The death domain of human interleukin-1 receptor-associated kinase 4 (IRAK4) poses a mixed chemical problem at the site considered here. A binder has to cover leucine, valine and aromatic side chains while accommodating the polar backbone of neighbouring loops and a charged N-terminal edge.

Target sequence: RKLSDFIDPQEGWKKLAVAIKKPSGDDRYNQFHIRRFEALLQTGKSPTSELLFDWGTTNCTVGDLVDLLIQNEFFAPASLLLPDA

Starting minibinder, 67 residues: PSPGEVAAWRQRIIDFYFSVRAGPGRILLSDFLNAESRLFAEVRREMGDPRAADALIDEAVEIVRSN

Predicted starting complex, target first:
Amino acid sequence: RKLSDFIDPQEGWKKLAVAIKKPSGDDRYNQFHIRRFEALLQTGKSPTSELLFDWGTTNCTVGDLVDLLIQNEFFAPASLLLPDA
Amino acid sequence: PSPGEVAAWRQRIIDFYFSVRAGPGRILLSDFLNAESRLFAEVRREMGDPRAADALIDEAVEIVRSN
């Protein structure tokens, strides 16, 4: 996935994982989830891809992803999905 | 693949991302991820060379980000 190219470096996916919240305000992903995503690197898989697919099961929107990226200063990947203007 | 076919696939990737940018709040993340995955699988299959397909995808993505 193209977003993973911008987010997997420098453990950027961890910053996103800890920033994702449940509607209650609680963290959606704890350190156990984060360690499981990190283990995917040993299999050659992208932690970002697996994180986003899992988060997508909650029926969030691409707009929610864009907001999260901007809040965490991932402007380059956000620019792929942001409307111009 | 011919230059015309390559240009057509490049444009389809560009059009896909612009359609998302038109209304990201109306598009489920799951639908976007699945549609992106299917599109890239088609590009890789039709190009016949994964490196050429990845280069085409990268080029299209940079065009989208620049606009």

All structures and changes in binding described here come from computation, not measurement. Each mutant is compared with its parent, the best design up to that point, and all mutations are in the binder.

R65L, in binder helix 3, is predicted to reduce affinity slightly. The arginine lies against target F6, A76 and L80 and hydrogen bonds to target S79 and the A76 backbone. Leucine keeps only the L80 contact, perhaps because it is too short to span the patch. Binder P24 also loses its backbone hydrogen bonds to target V62 and G63. The starting design remains the parent.

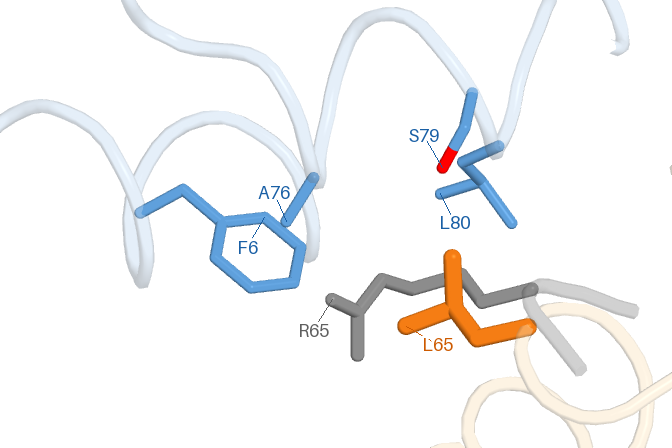
R65L beside target F6, A76, S79 and L80, with the old side chain in gray, the new one in orange and target residues in blue. Throughout, dashed lines are the polar contacts of just the one model drawn; the text follows the consensus of the predictions, so the two can differ.

With R21H in helix 1 and R65M in helix 3, the complex is expected to form more readily. Binder R21 rests along target L80 to P83, whereas histidine hydrogen bonds to the L80 backbone and retains the other three contacts. Methionine gives up the hydrogen bonds of binder R65 but still reaches target F6, A76 and L80, a nonpolar patch that plausibly suits a flexible, uncharged chain. This comparison cannot divide the credit, and both mutations are carried forward.

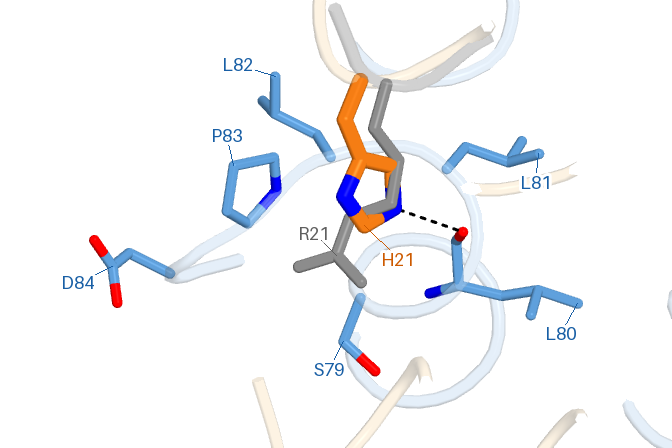
R21H beside the target segment from S79 to D84.

Carrying R44Y in helix 2, the modelled complex appears about as stable as that of the parent. Binder R44 sits near the like charge of target R1, and tyrosine replaces that pairing with a hydrogen bond and packing. The apparent gain may be offset by contacts lost between binder V20 and target V62 and between binder P24 and target G63. The mutation is not kept.

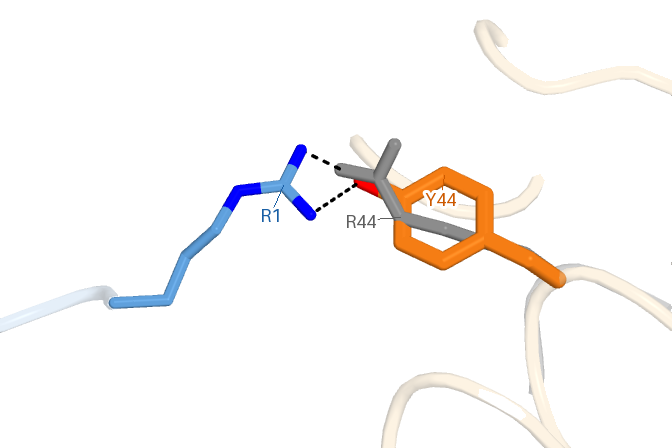
R44Y beside target R1.

The mutant combining I27F, in the loop after helix 1, with E36A, in helix 2, is judged far worse than the parent in predicted binding. Phenylalanine preserves the isoleucine's packing and backbone hydrogen bond with target V62. Alanine, however, loses the glutamate's hydrogen bond to the backbone of target R1. Either that loss or the extra bulk in the loop could be responsible, and both mutations are dropped.

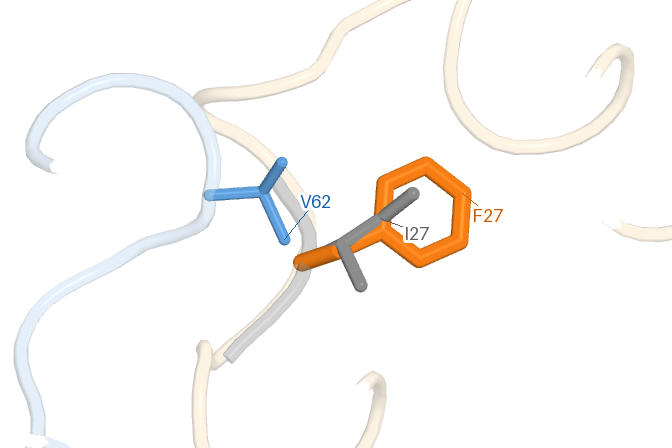
I27F beside target V62.

Built from the parent, the mutant with H21R in helix 1 and S30N in helix 2 is predicted to be the stronger binder. The restored arginine trades histidine's hydrogen bond for packing against target L80. Binder S30 simply rests on target G56, whereas asparagine also hydrogen bonds to its backbone. Glycine leaves the main chain accessible, so a small amide is a plausible partner, although its effect is not isolated here. This mutant becomes the parent.

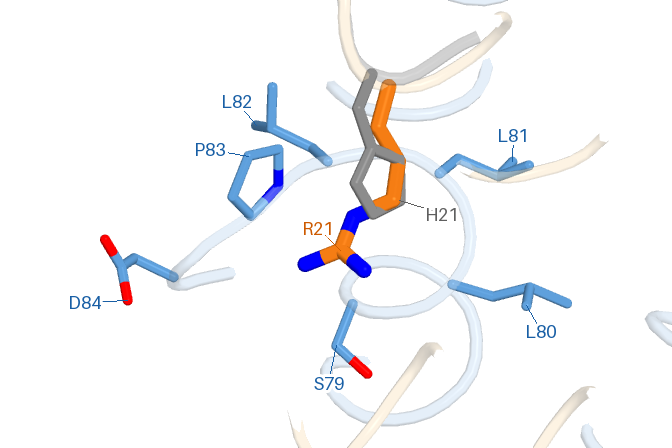
H21R beside target residues S79 to D84.

Together, Y17Q in helix 1 and N30E in helix 2 cause a large drop in predicted affinity. Binder Y17 leans on target L80, which glutamine only grazes. Glutamate stays against target G56 but loses the hydrogen bond, as expected if that bond needs a donor, which a carboxylate lacks. Binder R21 also exchanges some packing for hydrogen bonds to the target backbone. Either mutation may contribute, and the parent stands.

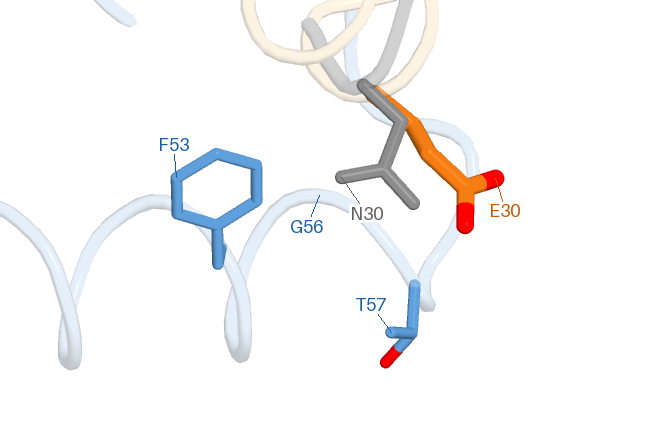
N30E beside target F53, G56 and T57.

If the binder loop undergoes P24T, the complex is predicted to form less readily. Proline makes backbone hydrogen bonds with target V62 and G63 and nestles against V62 and L82. Threonine loses the V62 hydrogen bond and the L82 contact, while binder R21 loses packing against target L80 and P83. Proline, whose ring may hold the loop in a suitable shape, is retained.

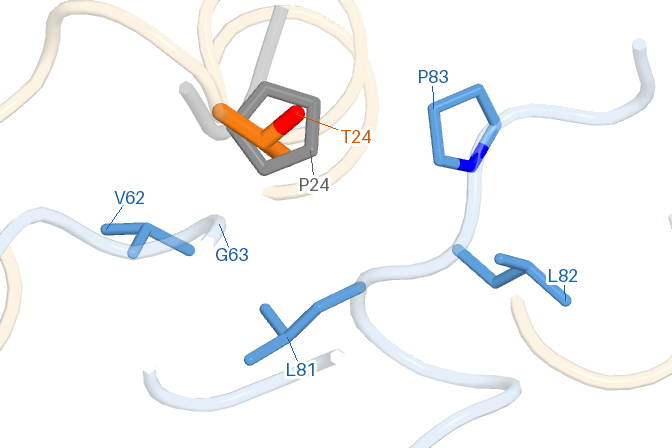
P24T beside target V62, G63, L81, L82 and P83.

With P50D in helix 3, the computed complex appears slightly more stable than that of the parent. Neither residue makes a persistent contact with the target, so the contacts do not explain the gain. An indirect effect on the helix or on overall charge is possible. P50D is carried forward.

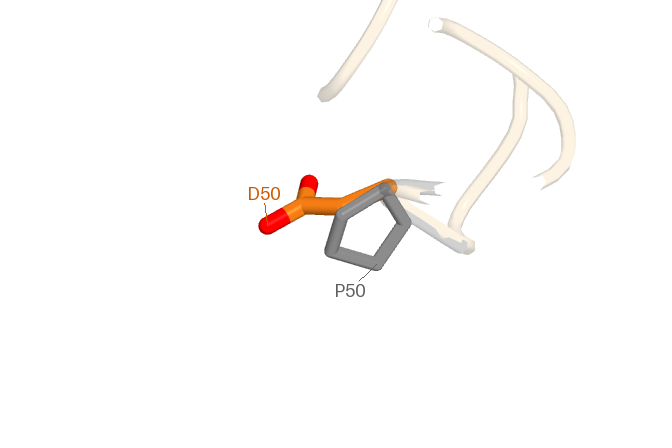
P50D, with no target residue near enough to be drawn.

Set against this parent, the pair R21H in helix 1 and N30S in helix 2 is judged worse in predicted binding. Histidine regains its hydrogen bond to the target L80 backbone, while serine loses the one to target G56. Binder L29 and L33 also lose contact with target L65 and F53, respectively. The result agrees with the earlier move in the opposite direction, again without separating the two positions. Binder R21 and N30 stay.

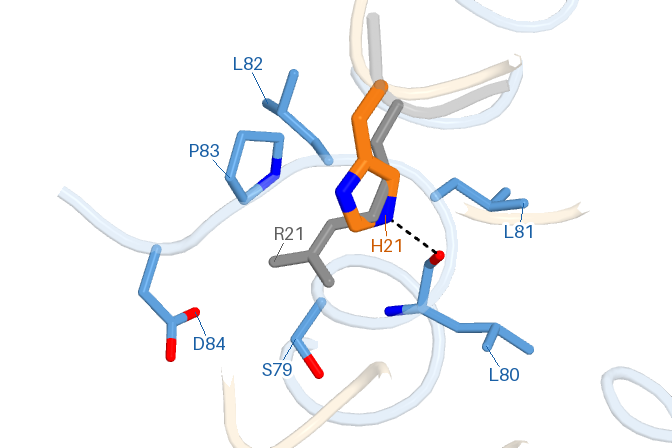
R21H alongside target S79 to D84.

The mutant bearing N30S in helix 2 and M65R in helix 3 is expected to be a weaker binder than the parent. Serine again lacks the hydrogen bond to target G56. Arginine covers target F6, A76 and L80, as methionine does, and adds hydrogen bonds to target S79 and the A76 backbone. These extra bonds evidently do not offset the costs of the pair, and neither mutation is kept.

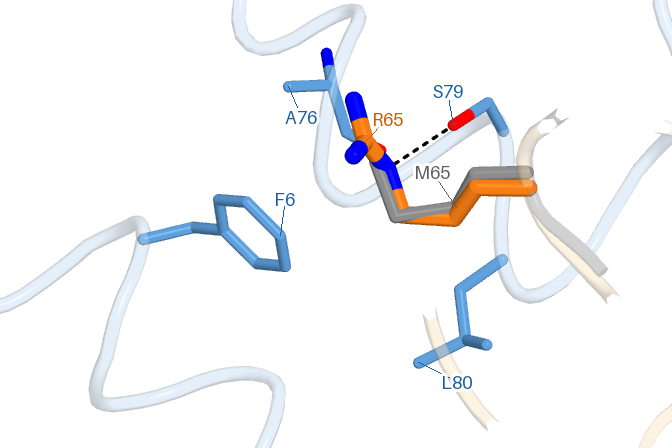
M65R beside target F6, A76, S79 and L80.

M65R alone is predicted to be a strongly affinity-reducing change. Arginine makes the same two hydrogen bonds but no longer packs against target A76, and binder R21 loses contact with target L82. This isolates a preference for methionine, which stays, and suggests that partly burying a charge costs more than the bonds repay. The penalty is larger than when N30S accompanies it, so the effects may not be additive, and the separate value of binder N30 remains uncertain.

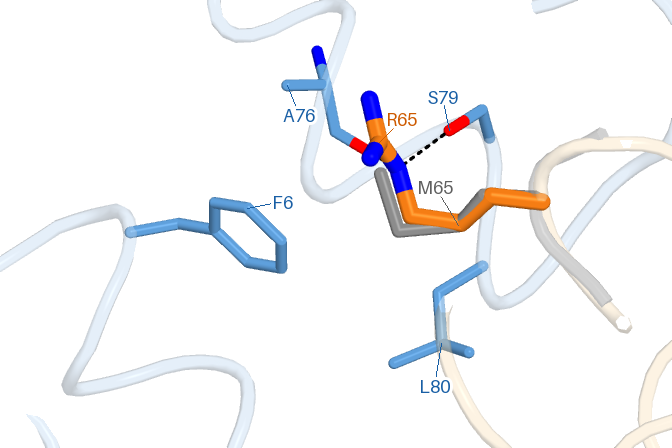
The single mutation M65R, with target F6, A76, S79 and L80.

When the binder loop takes both G25H and L28H, the modelled complex forms much less readily. Binder G25 only brushes target T61 and G63, whereas histidine at this position hydrogen bonds with target T61, G63 and L81 and presses against V62, G63 and L82. Binder H28 keeps the leucine's contact with target N59 and adds a hydrogen bond to its backbone. Meanwhile, binder P24 loses its hold on target V62, and binder Y17 its packing against target L80. The new bulk may displace contacts worth more than those it creates. The parent is unchanged.

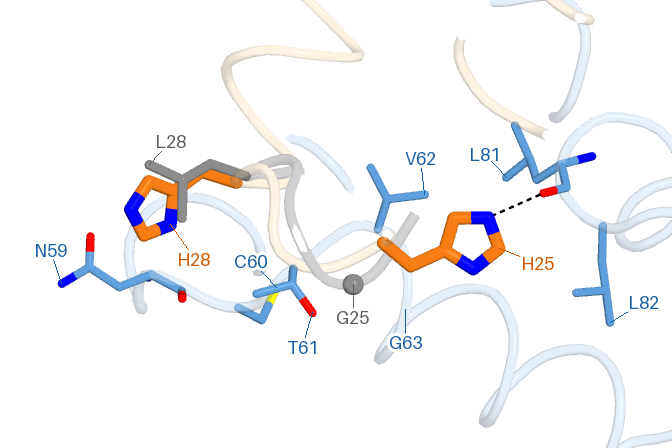
G25H and L28H beside target N59 to G63, L81 and L82.

Carrying P24A in the loop and R44Y in helix 2, the predicted complex appears less stable than that of the parent. Alanine keeps both backbone hydrogen bonds to target V62 and G63 but, like threonine, loses target L82. Tyrosine makes no lasting target contact this time, and binder N30 loses its hydrogen bond to target G56. Because R44Y is roughly neutral in an earlier parent, removal of the proline is the likelier cause. Neither mutation is adopted.

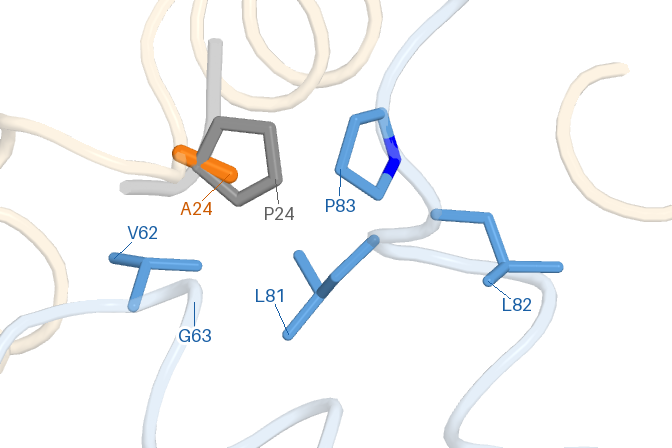
P24A beside target V62, G63, L81, L82 and P83.

The combination of V20F in helix 1 and M65L in helix 3 is judged far worse than the parent in computed binding. Binder V20 lightly touches target V62 and L81, and phenylalanine, despite its size, only skims L81. Leucine contacts target S79 and L80 but, as before, misses F6 and A76. Binder R21 also loses its packing along target L80 to L82. Short reach at position 65 and crowding at position 20 are both plausible causes, and the parent is retained.

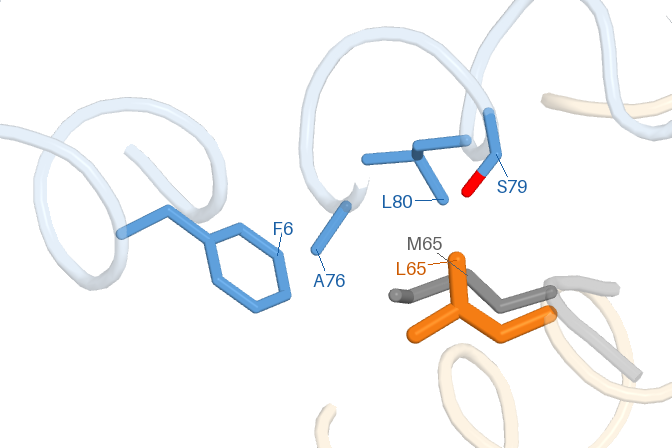
M65L beside target F6, A76, S79 and L80.

The best design overall carries S30N, P50D and R65M. It is predicted to bind far better than the starting design, with moderate confidence in the modelled interface.

Final sequence: PSPGEVAAWRQRIIDFYFSVRAGPGRILLNDFLNAESRLFAEVRREMGDDRAADALIDEAVEIVMSN

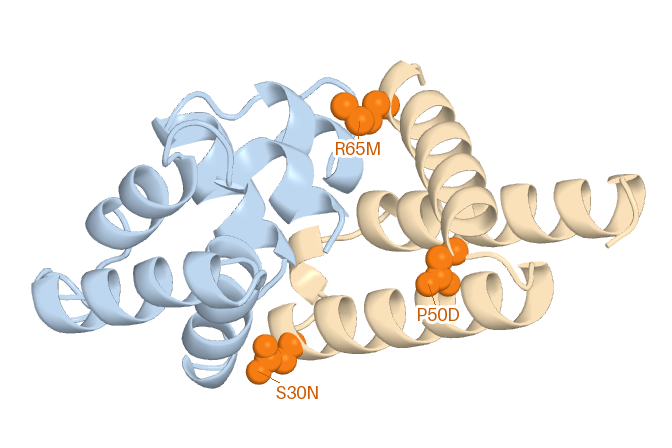
The final complex, with the target in pale blue, the binder in pale orange and the side chains that differ from the start as orange spheres.

The predictions favor a binder that covers this target's nonpolar patches while pairing with its exposed backbone. The clearest preference is at binder position 65, for a long, flexible, uncharged side chain such as methionine across target F6, A76 and L80. Proline is favored at binder position 24, against target V62, G63 and L82. Binder R21, along target L80 to P83, and N30, bonded to the target G56 backbone, are favored as a pair, and aspartate at binder position 50 adds a slight gain without direct contact.

The rest of the modelled interface is not tested one residue at a time. Binder I27 and L29 pair with the backbone of target V62 and C60, binder Y17, L28, L29, F32, L33, F40, V61 and V64 supply largely nonpolar packing, and the acidic binder residues E36 and D58 engage the target R1 backbone and K2 side chain. The predictions disfavor arginine or leucine at binder position 65 and replacement of binder P24. On the weaker evidence of double mutants, they also disfavor large rings at binder positions 20, 25, 27 and 28, a carboxylate at 30, and loss of Y17 or E36. Extra hydrogen bonds are best not pursued at the expense of the existing packing and backbone pairing.